Client: What is the target here, and what is the starting binder? The target sequence is MSNKISEENERYMQNLLCNIRLLRLEAGLSVKEMANIVGMEESLLLRLEAGEQADEFDSGHIFRYCHYFHVHPNELFGGWPIRRNAPPEP

Consultant: It is a helix-turn-helix protein from Oscillospiraceae, and the sequence may be only one domain of it. Proteins with this fold often bind DNA. The binder is a minibinder of 92 residues, built from helices, and it starts as MKKEILKELKELLSKLDDLVEKGLIDESVIIVVEEFFKFLEKYKLEKAISFDAEAYNKIIDKKDYMSFHILIQLATLDIRKLISIVEKEINN

Folding the sequences together gives this model.
Amino acid sequence: MSNKISEENERYMQNLLCNIRLLRLEAGLSVKEMANIVGMEESLLLRLEAGEQADEFDSGHIFRYCHYFHVHPNELFGGWPIRRNAPPEP
Amino acid sequence: MKKEILKELKELLSKLDDLVEKGLIDESVIIVVEEFFKFLEKYKLEKAISFDAEAYNKIIDKKDYMSFHILIQLATLDIRKLISIVEKEINN
């Protein structure tokens, strides 16, 4: 059994992977469109959305999700489903 | 040179794993992450992981427990990608 801190790390990564799929679906974007926006191969994104960690995934991809969706990285990791606590936009 | 890069990557990863094992989810994380930044500059590996120092620094500036965990996650992800790249080059 992993210690408490290792379990938190696994949960944070699971939150991230679930949230990137949720954000894509809420935006009505295809996997190909999303992959182009964040600069990854479509096949990589398909694997990530299926719950696989992959060697090709890096922090730059995560930051591009943050830029596109106007979220802080802590929001992607902090809980699933993501709750956007940004002020209402007019 | 590739074996030296791989050795340093594995040492950095070990330092992050050690912080988790010892429960040192505090500013010690920032020290190791900054070592990783210097490693990237030394070997010019920023573009292999699309390195974004400004985005990393936003997380560093939060200086809270969650942010220290997230820094470990991000650095581990980047280091593992680099290890994979370098190992493929050695085994090529």

Client: How firmly can we speak about any of this?

Consultant: Every structure and every outcome discussed here is computed, none is measured, and whether any of these designs really binds is unknown.

Client: Where does the binder sit?

Consultant: It covers three neighboring patches of the target. One is a helix face with I5, E8, N9 and Y12. The second is greasy: I62 and F63, with P73, N74 and F77 close by. The third is a loop carrying the acidic residues D55, E56 and D58, next to S59. The binder's helix 5 spans all three. Its Y65 and H69 face the first patch, I70 and L74 the second, and L77, D78, K81 and S84 the loop and its surroundings. Helix 4 adds A55, Y56 and I59 around the target's F63, while V20 and I25 touch the target's I5.

Client: Step 1 makes two substitutions in helix 5, I70→V and D78→H. What happens?

Consultant: A large predicted loss, so the starting design remains the running best. I70 lies against the target's N74 and F77, and V70 still does, also reaching Y12. D78 hydrogen-bonds to S59, through both that residue's side chain and its backbone, despite having the like-charged D58 nearby. H78 keeps contact with S59 and adds F63, but both hydrogen bonds are gone. Losing them may be part of the cost, though the pair can't be separated.

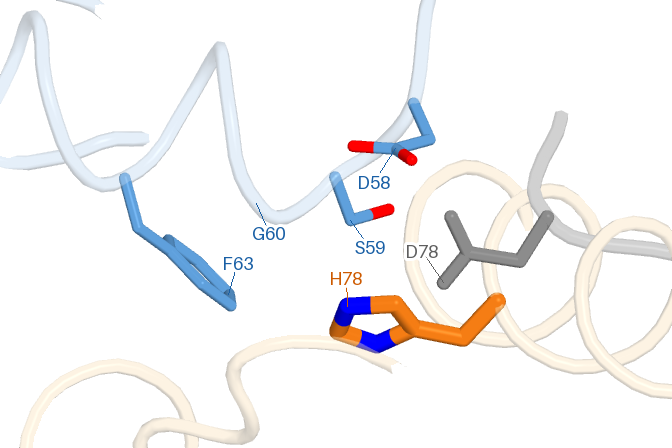
Close-up of D78→H near the target's D58, S59, G60 and F63, with the old side chain gray, the new one orange and the target's residues blue. These views use one predicted model apiece and draw its polar contacts as dashes; the description keeps to bonds found in a majority of the models.

Client: Step 2 changes I49→V in helix 3 and Y56→Q in helix 4. Does the score move?

Consultant: Hardly at all, and the starting design stays in front. I49 rests on the target's D58; in the variant, the backbone of V49 hydrogen-bonds to the backbone of G60 instead. Y56 touches the target's S59 and F63, and Q56 keeps only F63. Neither contact looks decisive in the predictions.

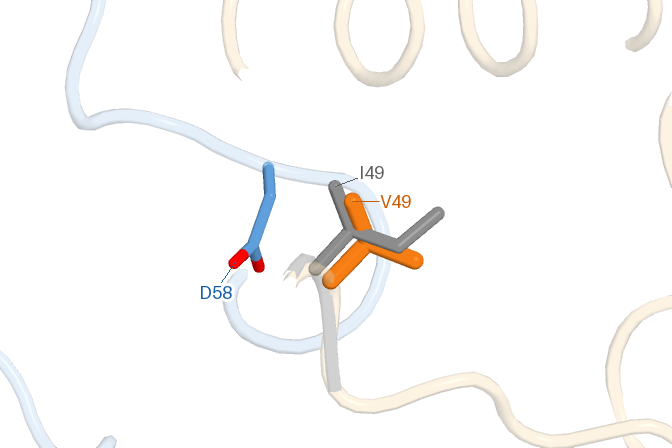
Close-up of I49→V beside the target's D58.

Client: Step 3 takes I49→V alone. How does it fare?

Consultant: It is level with the running best, which doesn't change. V49 makes only marginal contact with the target's D58, S59 and G60. A greasy side chain has little to offer a charged aspartate, which may be why trimming it costs nothing noticeable.

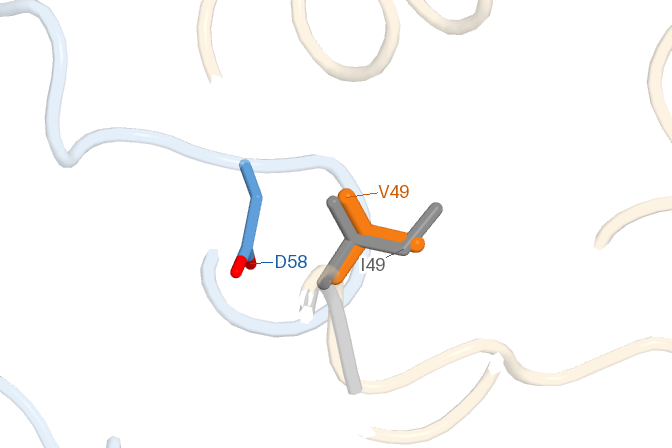
Close-up of I49→V on its own, with the target's D58.

Client: Step 4 pairs S50→W, in a loop, with M66→V in helix 5. What do the predictions say?

Consultant: No real difference, so the starting design is kept. S50 has only slight contact with the target, whereas W50 spreads over G39, G60, H61 and R64. Meanwhile M66 gives up the target's N74 and G78, and V66 meets Y12 instead. The binder's H69 also loses its hydrogen bond to E8. Gains and losses may offset each other, but the pair doesn't show which matter.

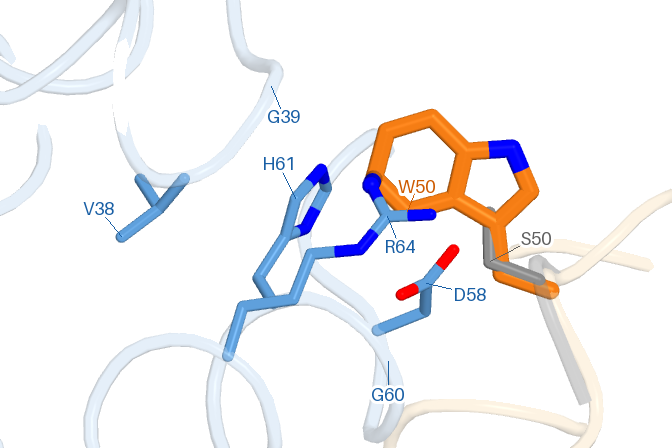
Close-up of S50→W with the target's V38, G39, D58, G60, H61 and R64.

Client: Step 5 changes two neighbors in helix 5, L77→A and D78→E. Where does that land?

Consultant: Far below the running best, which is still the starting design. In that design L77 covers the target's F57 and D58, and D78 holds S59. For the variant, the model doesn't settle on a trustworthy placement of the binder, so there are no new contacts to interpret. Alanine offers much less greasy surface than leucine, and glutamate is longer than aspartate; either change could contribute.

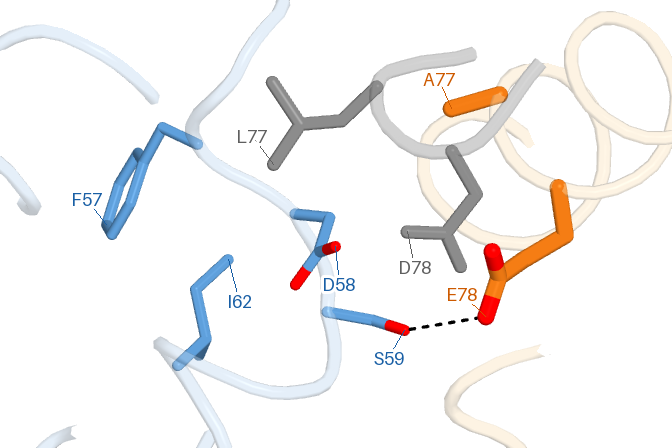
Close-up of L77→A and D78→E near the target's F57, D58, S59 and I62.

Client: Step 6 is V33→I in helix 2 with A75→V in helix 5. Is there an effect?

Consultant: None worth noting, and the running best stands. Neither position has steady contact with the target before or after. Both swaps exchange one greasy side chain for a slightly larger one, away from the interface.

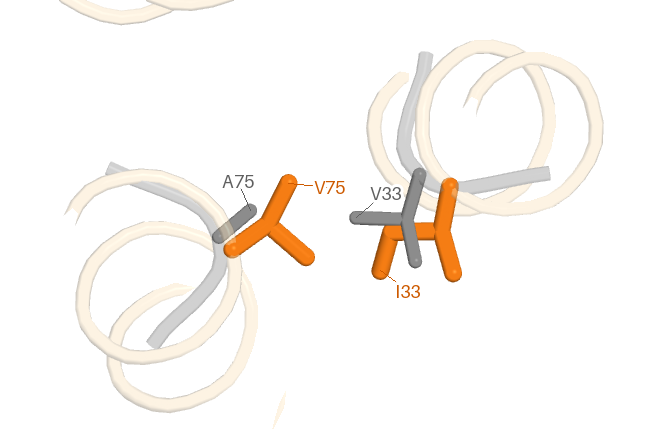
Close-up of V33→I and A75→V, with no target residue near enough to be drawn.

Client: Step 7 makes S67→A and L77→W, both in helix 5. What is the result?

Consultant: It is inferior by a wide margin, and the starting design is retained. S67 hydrogen-bonds to the target's N74, and A67 can't. W77 reaches M13, L16, F57 and I62 but no longer rests on D58. Nearby, the binder's Q73 loses its hydrogen bond to the backbone of N9, and L74 loses F77. A plausible reading is that the bulky tryptophan disturbs its neighbors, although S67→A may share the blame.

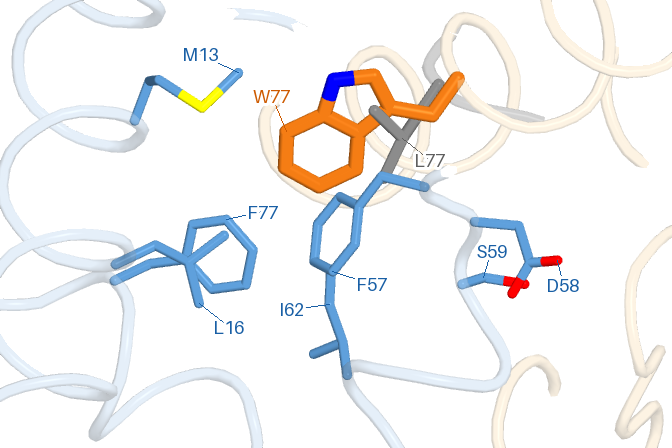
Close-up of L77→W among the target's M13, L16, F57, D58, S59, I62 and F77.

Client: Step 8 is a single substitution, Y65→H, at the start of helix 5. How does it compare?

Consultant: It ties with the running best and doesn't replace it. Y65 hydrogen-bonds to the target's E8, while H65 makes only faint contact there. That hydrogen bond therefore seems to add little to the predicted result.

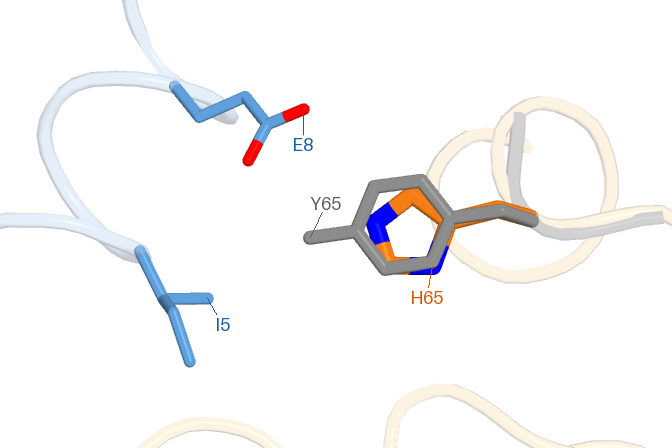
Close-up of Y65→H with the target's I5 and E8.

Client: Step 9 is H69→F, also in helix 5. What does it do?

Consultant: It brings a clear predicted gain and becomes the new running best. H69 touches the target's I5 and Y12 and hydrogen-bonds to E8 and N9. F69 gives up those hydrogen bonds but lies against all four residues. The likely reason is that a greasy aromatic ring suits I5 and Y12 better than a polar one. The gain comes even though the binder's S67 loses its hydrogen bond to N74.

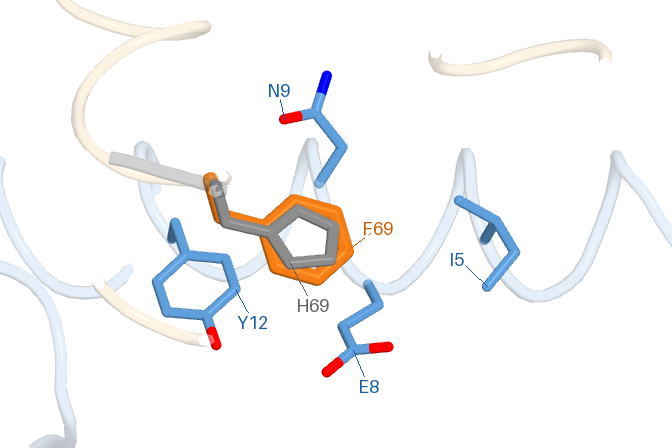
Close-up of H69→F against the target's I5, E8, N9 and Y12.

Client: Step 10 starts from the F69 design and makes Y65→F and L74→Y. Does it hold up?

Consultant: No, it is inferior by the score, and the F69 design remains the running best. F65 loses the hydrogen bond to the target's E8, but step 8 suggests that this loss alone is tolerable. Y74 touches the same four residues as L74 did: S59, I62, F63 and F77. Around it, however, the binder's Y56 loses S59 and I59 loses F63. Tyrosine's extra bulk may crowd this greasy patch, but the pairing leaves that open.

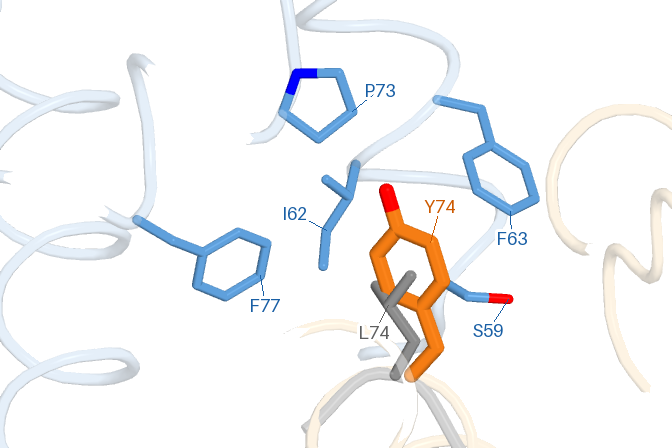
Close-up of L74→Y with the target's S59, I62, F63, P73 and F77.

Client: Step 11 is K81→R, near the end of helix 5. Does swapping one positive charge for another matter?

Consultant: It does, as a predicted loss, so the F69 design stays ahead. K81 forms a salt bridge with the target's D58 and touches D55 and E56, and R81 does all of the same. The binder's D78 loses some contact with S59, but the contacts as a whole don't really explain the drop.

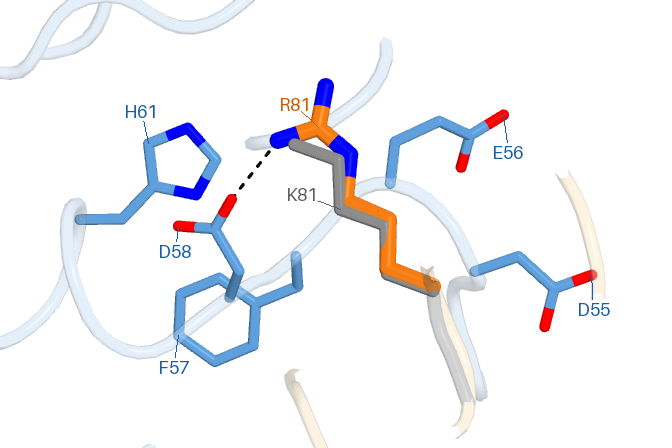
Close-up of K81→R with the target's D55, E56, F57, D58 and H61.

Client: Step 12 makes M66→E and Q73→N, both in helix 5. What comes of it?

Consultant: This pair is superior by the score and takes over as the running best. M66 touches the target's Y12, N74 and G78; E66 lets go of G78 but gains a hydrogen bond to N74. N73 keeps Q73's hydrogen bonds to N9, side chain and backbone alike, while shedding contact with Y12 and F77. A polar side chain plausibly suits N74 better than methionine does, but the two substitutions come together, so neither can claim the gain.

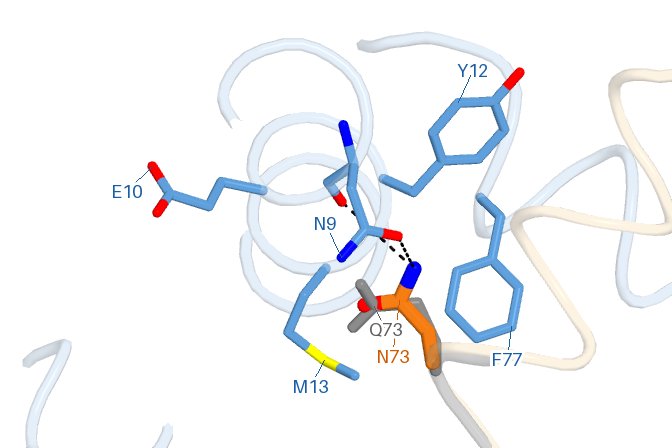
Close-up of Q73→N with the target's N9, E10, Y12, M13 and F77.

Client: Step 13 builds on that design with Y56→F and K62→Q, both in helix 4. Any change?

Consultant: Nothing meaningful, and the E66/N73 design is still the one to beat. F56 touches the target's S59 and F63 just as Y56 did, so the tyrosine's hydroxyl seems dispensable. K62 rests on N74, while Q62 hydrogen-bonds to H72 and N74. Those extra hydrogen bonds bring no visible benefit.

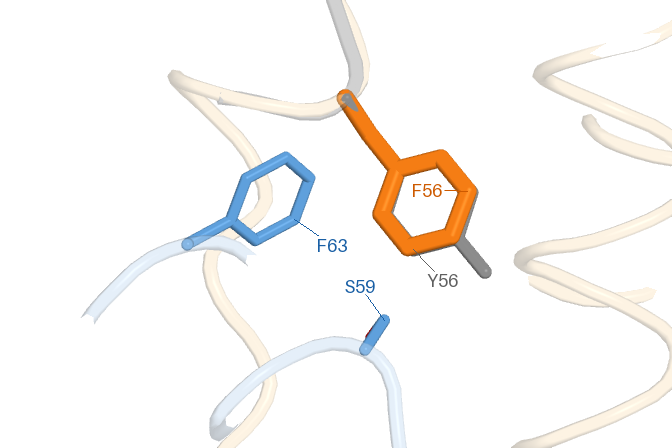
Close-up of Y56→F with the target's S59 and F63.

Client: Step 14 puts polar residues at two helix 5 positions, I70→Q and D78→S. How does it score?

Consultant: Very poorly: a large predicted loss that leaves the running best untouched. I70 sits among the target's Y12, P73, N74 and F77, and D78 holds S59. Again the model finds no reliable placement for the variant, so its contacts can't be read. Putting a polar glutamine in a largely greasy pocket is a likely handicap, and serine lacks aspartate's charged group, but the shares can't be divided.

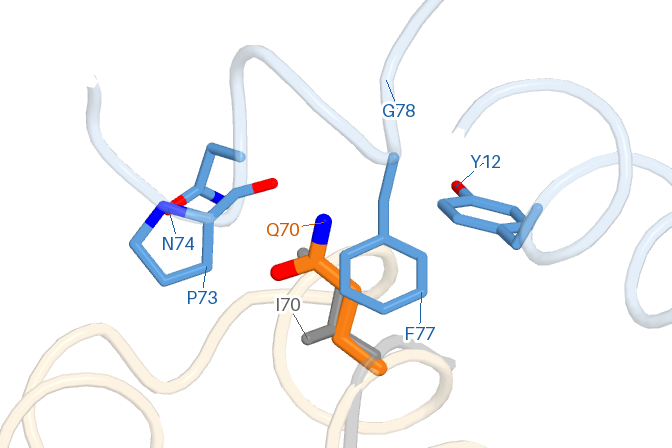
Close-up of I70→Q, laid onto the earlier design's pose, with the target's Y12, P73, N74, F77 and G78.

Client: Step 15 combines I49→V with Y56→F. What is the verdict?

Consultant: About even, so the running best is unchanged. V49 has only slight contact with the target's D58, S59 and G60, and F56 keeps S59 and F63. This agrees with the earlier steps: both positions tolerate modest changes.

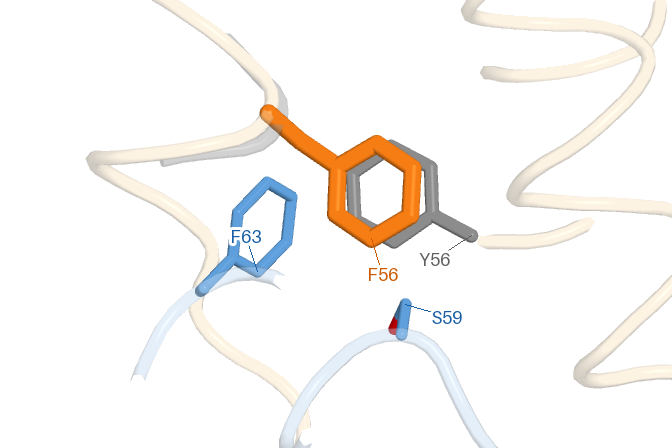
Close-up of Y56→F, made alongside I49→V, with the target's S59 and F63.

Client: Step 16 pairs V20→L, in helix 1, with I49→V. Does the larger residue at 20 help?

Consultant: Not detectably; the score is much the same and the running best stays. V20 touches the target's I5, S6 and N9, whereas L20 keeps only N9. Extra size doesn't bring extra contact here, and the lost contacts seem to cost little.

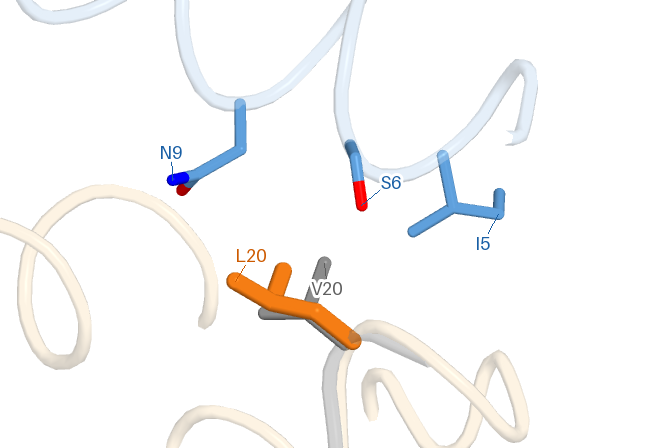
Close-up of V20→L with the target's I5, S6 and N9.

Client: Step 17 is F36→Y in helix 2. What does the added hydroxyl do?

Consultant: Nothing the predictions can pick up, and the running best holds. Position 36 has no steady contact with the target in either form, so a neutral result is unsurprising.

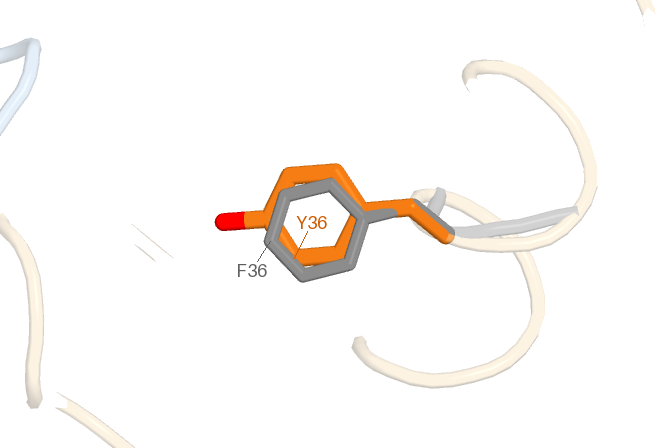
Close-up of F36→Y, with no target residue near enough to be drawn.

Client: Step 18 is A55→G in helix 4. How does that turn out?

Consultant: On a par with the running best, which is not replaced. A55 rests on the target's F63, and G55, having no side chain, makes only slight contact. The binder's D52 gains a hydrogen bond to H67 and S67 regains one to N74, while Y65 loses its hydrogen bond to E8. The small methyl group at 55 seems to matter little.

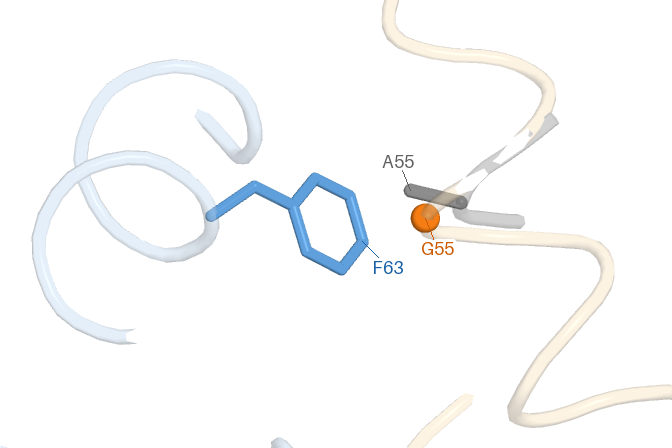
Close-up of A55→G with the target's F63.

Client: Which design is best overall, and how does it differ from the start?

Consultant: It is the design from step 12, predicted to be better than the start and differing by three substitutions: M66→E, H69→F and Q73→N. Its sequence is MKKEILKELKELLSKLDDLVEKGLIDESVIIVVEEFFKFLEKYKLEKAISFDAEAYNKIIDKKDYESFFILINLATLDIRKLISIVEKEINN

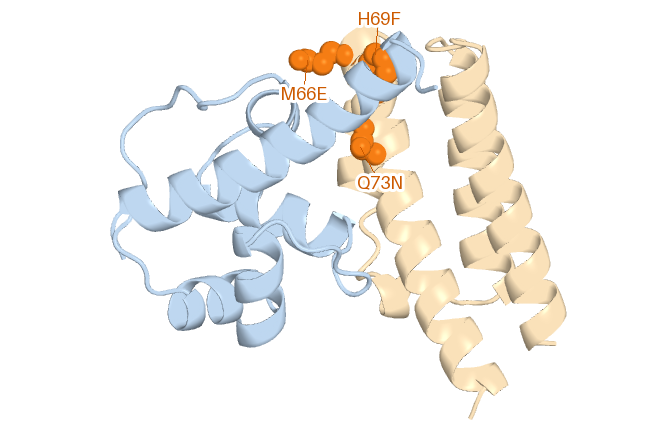
The whole final complex, with the target pale blue, the binder pale orange and the side chains that differ from the start shown as orange spheres.

Client: So what does this target want from a binder?

Consultant: The predictions favor one well-fitted helix, the binder's helix 5, across all three patches. The clearest lesson is at position 69: a greasy aromatic side chain against the target's I5 and Y12 outscores a histidine that hydrogen-bonds to E8 and N9. Next to it, glutamate at 66 and asparagine at 73, facing N74 and N9, are favored as a pair.

For the greasy patch around F63 and F77, the predictions favor keeping isoleucine at 70 and leucine at 74. At the loop, they favor leucine at 77, aspartate at 78 and lysine at 81. Only the lysine is tested alone, and even arginine, with the same charge, scores worse there. Every change at 70, 77 or 78 belongs to a pair with a large predicted loss, so those positions call for caution, though no single one is proven critical.

What to avoid, then, is disturbing that stretch: shrinking or enlarging 77, putting a polar residue at 70, or replacing the aspartate at 78, even though D58 nearby carries the same charge. Positions 49 and 65 tolerate the single swaps tried, as does 55, and 20 and 56 look forgiving in pairs. Changes at 33, 36 and 75, away from the target, have no visible effect.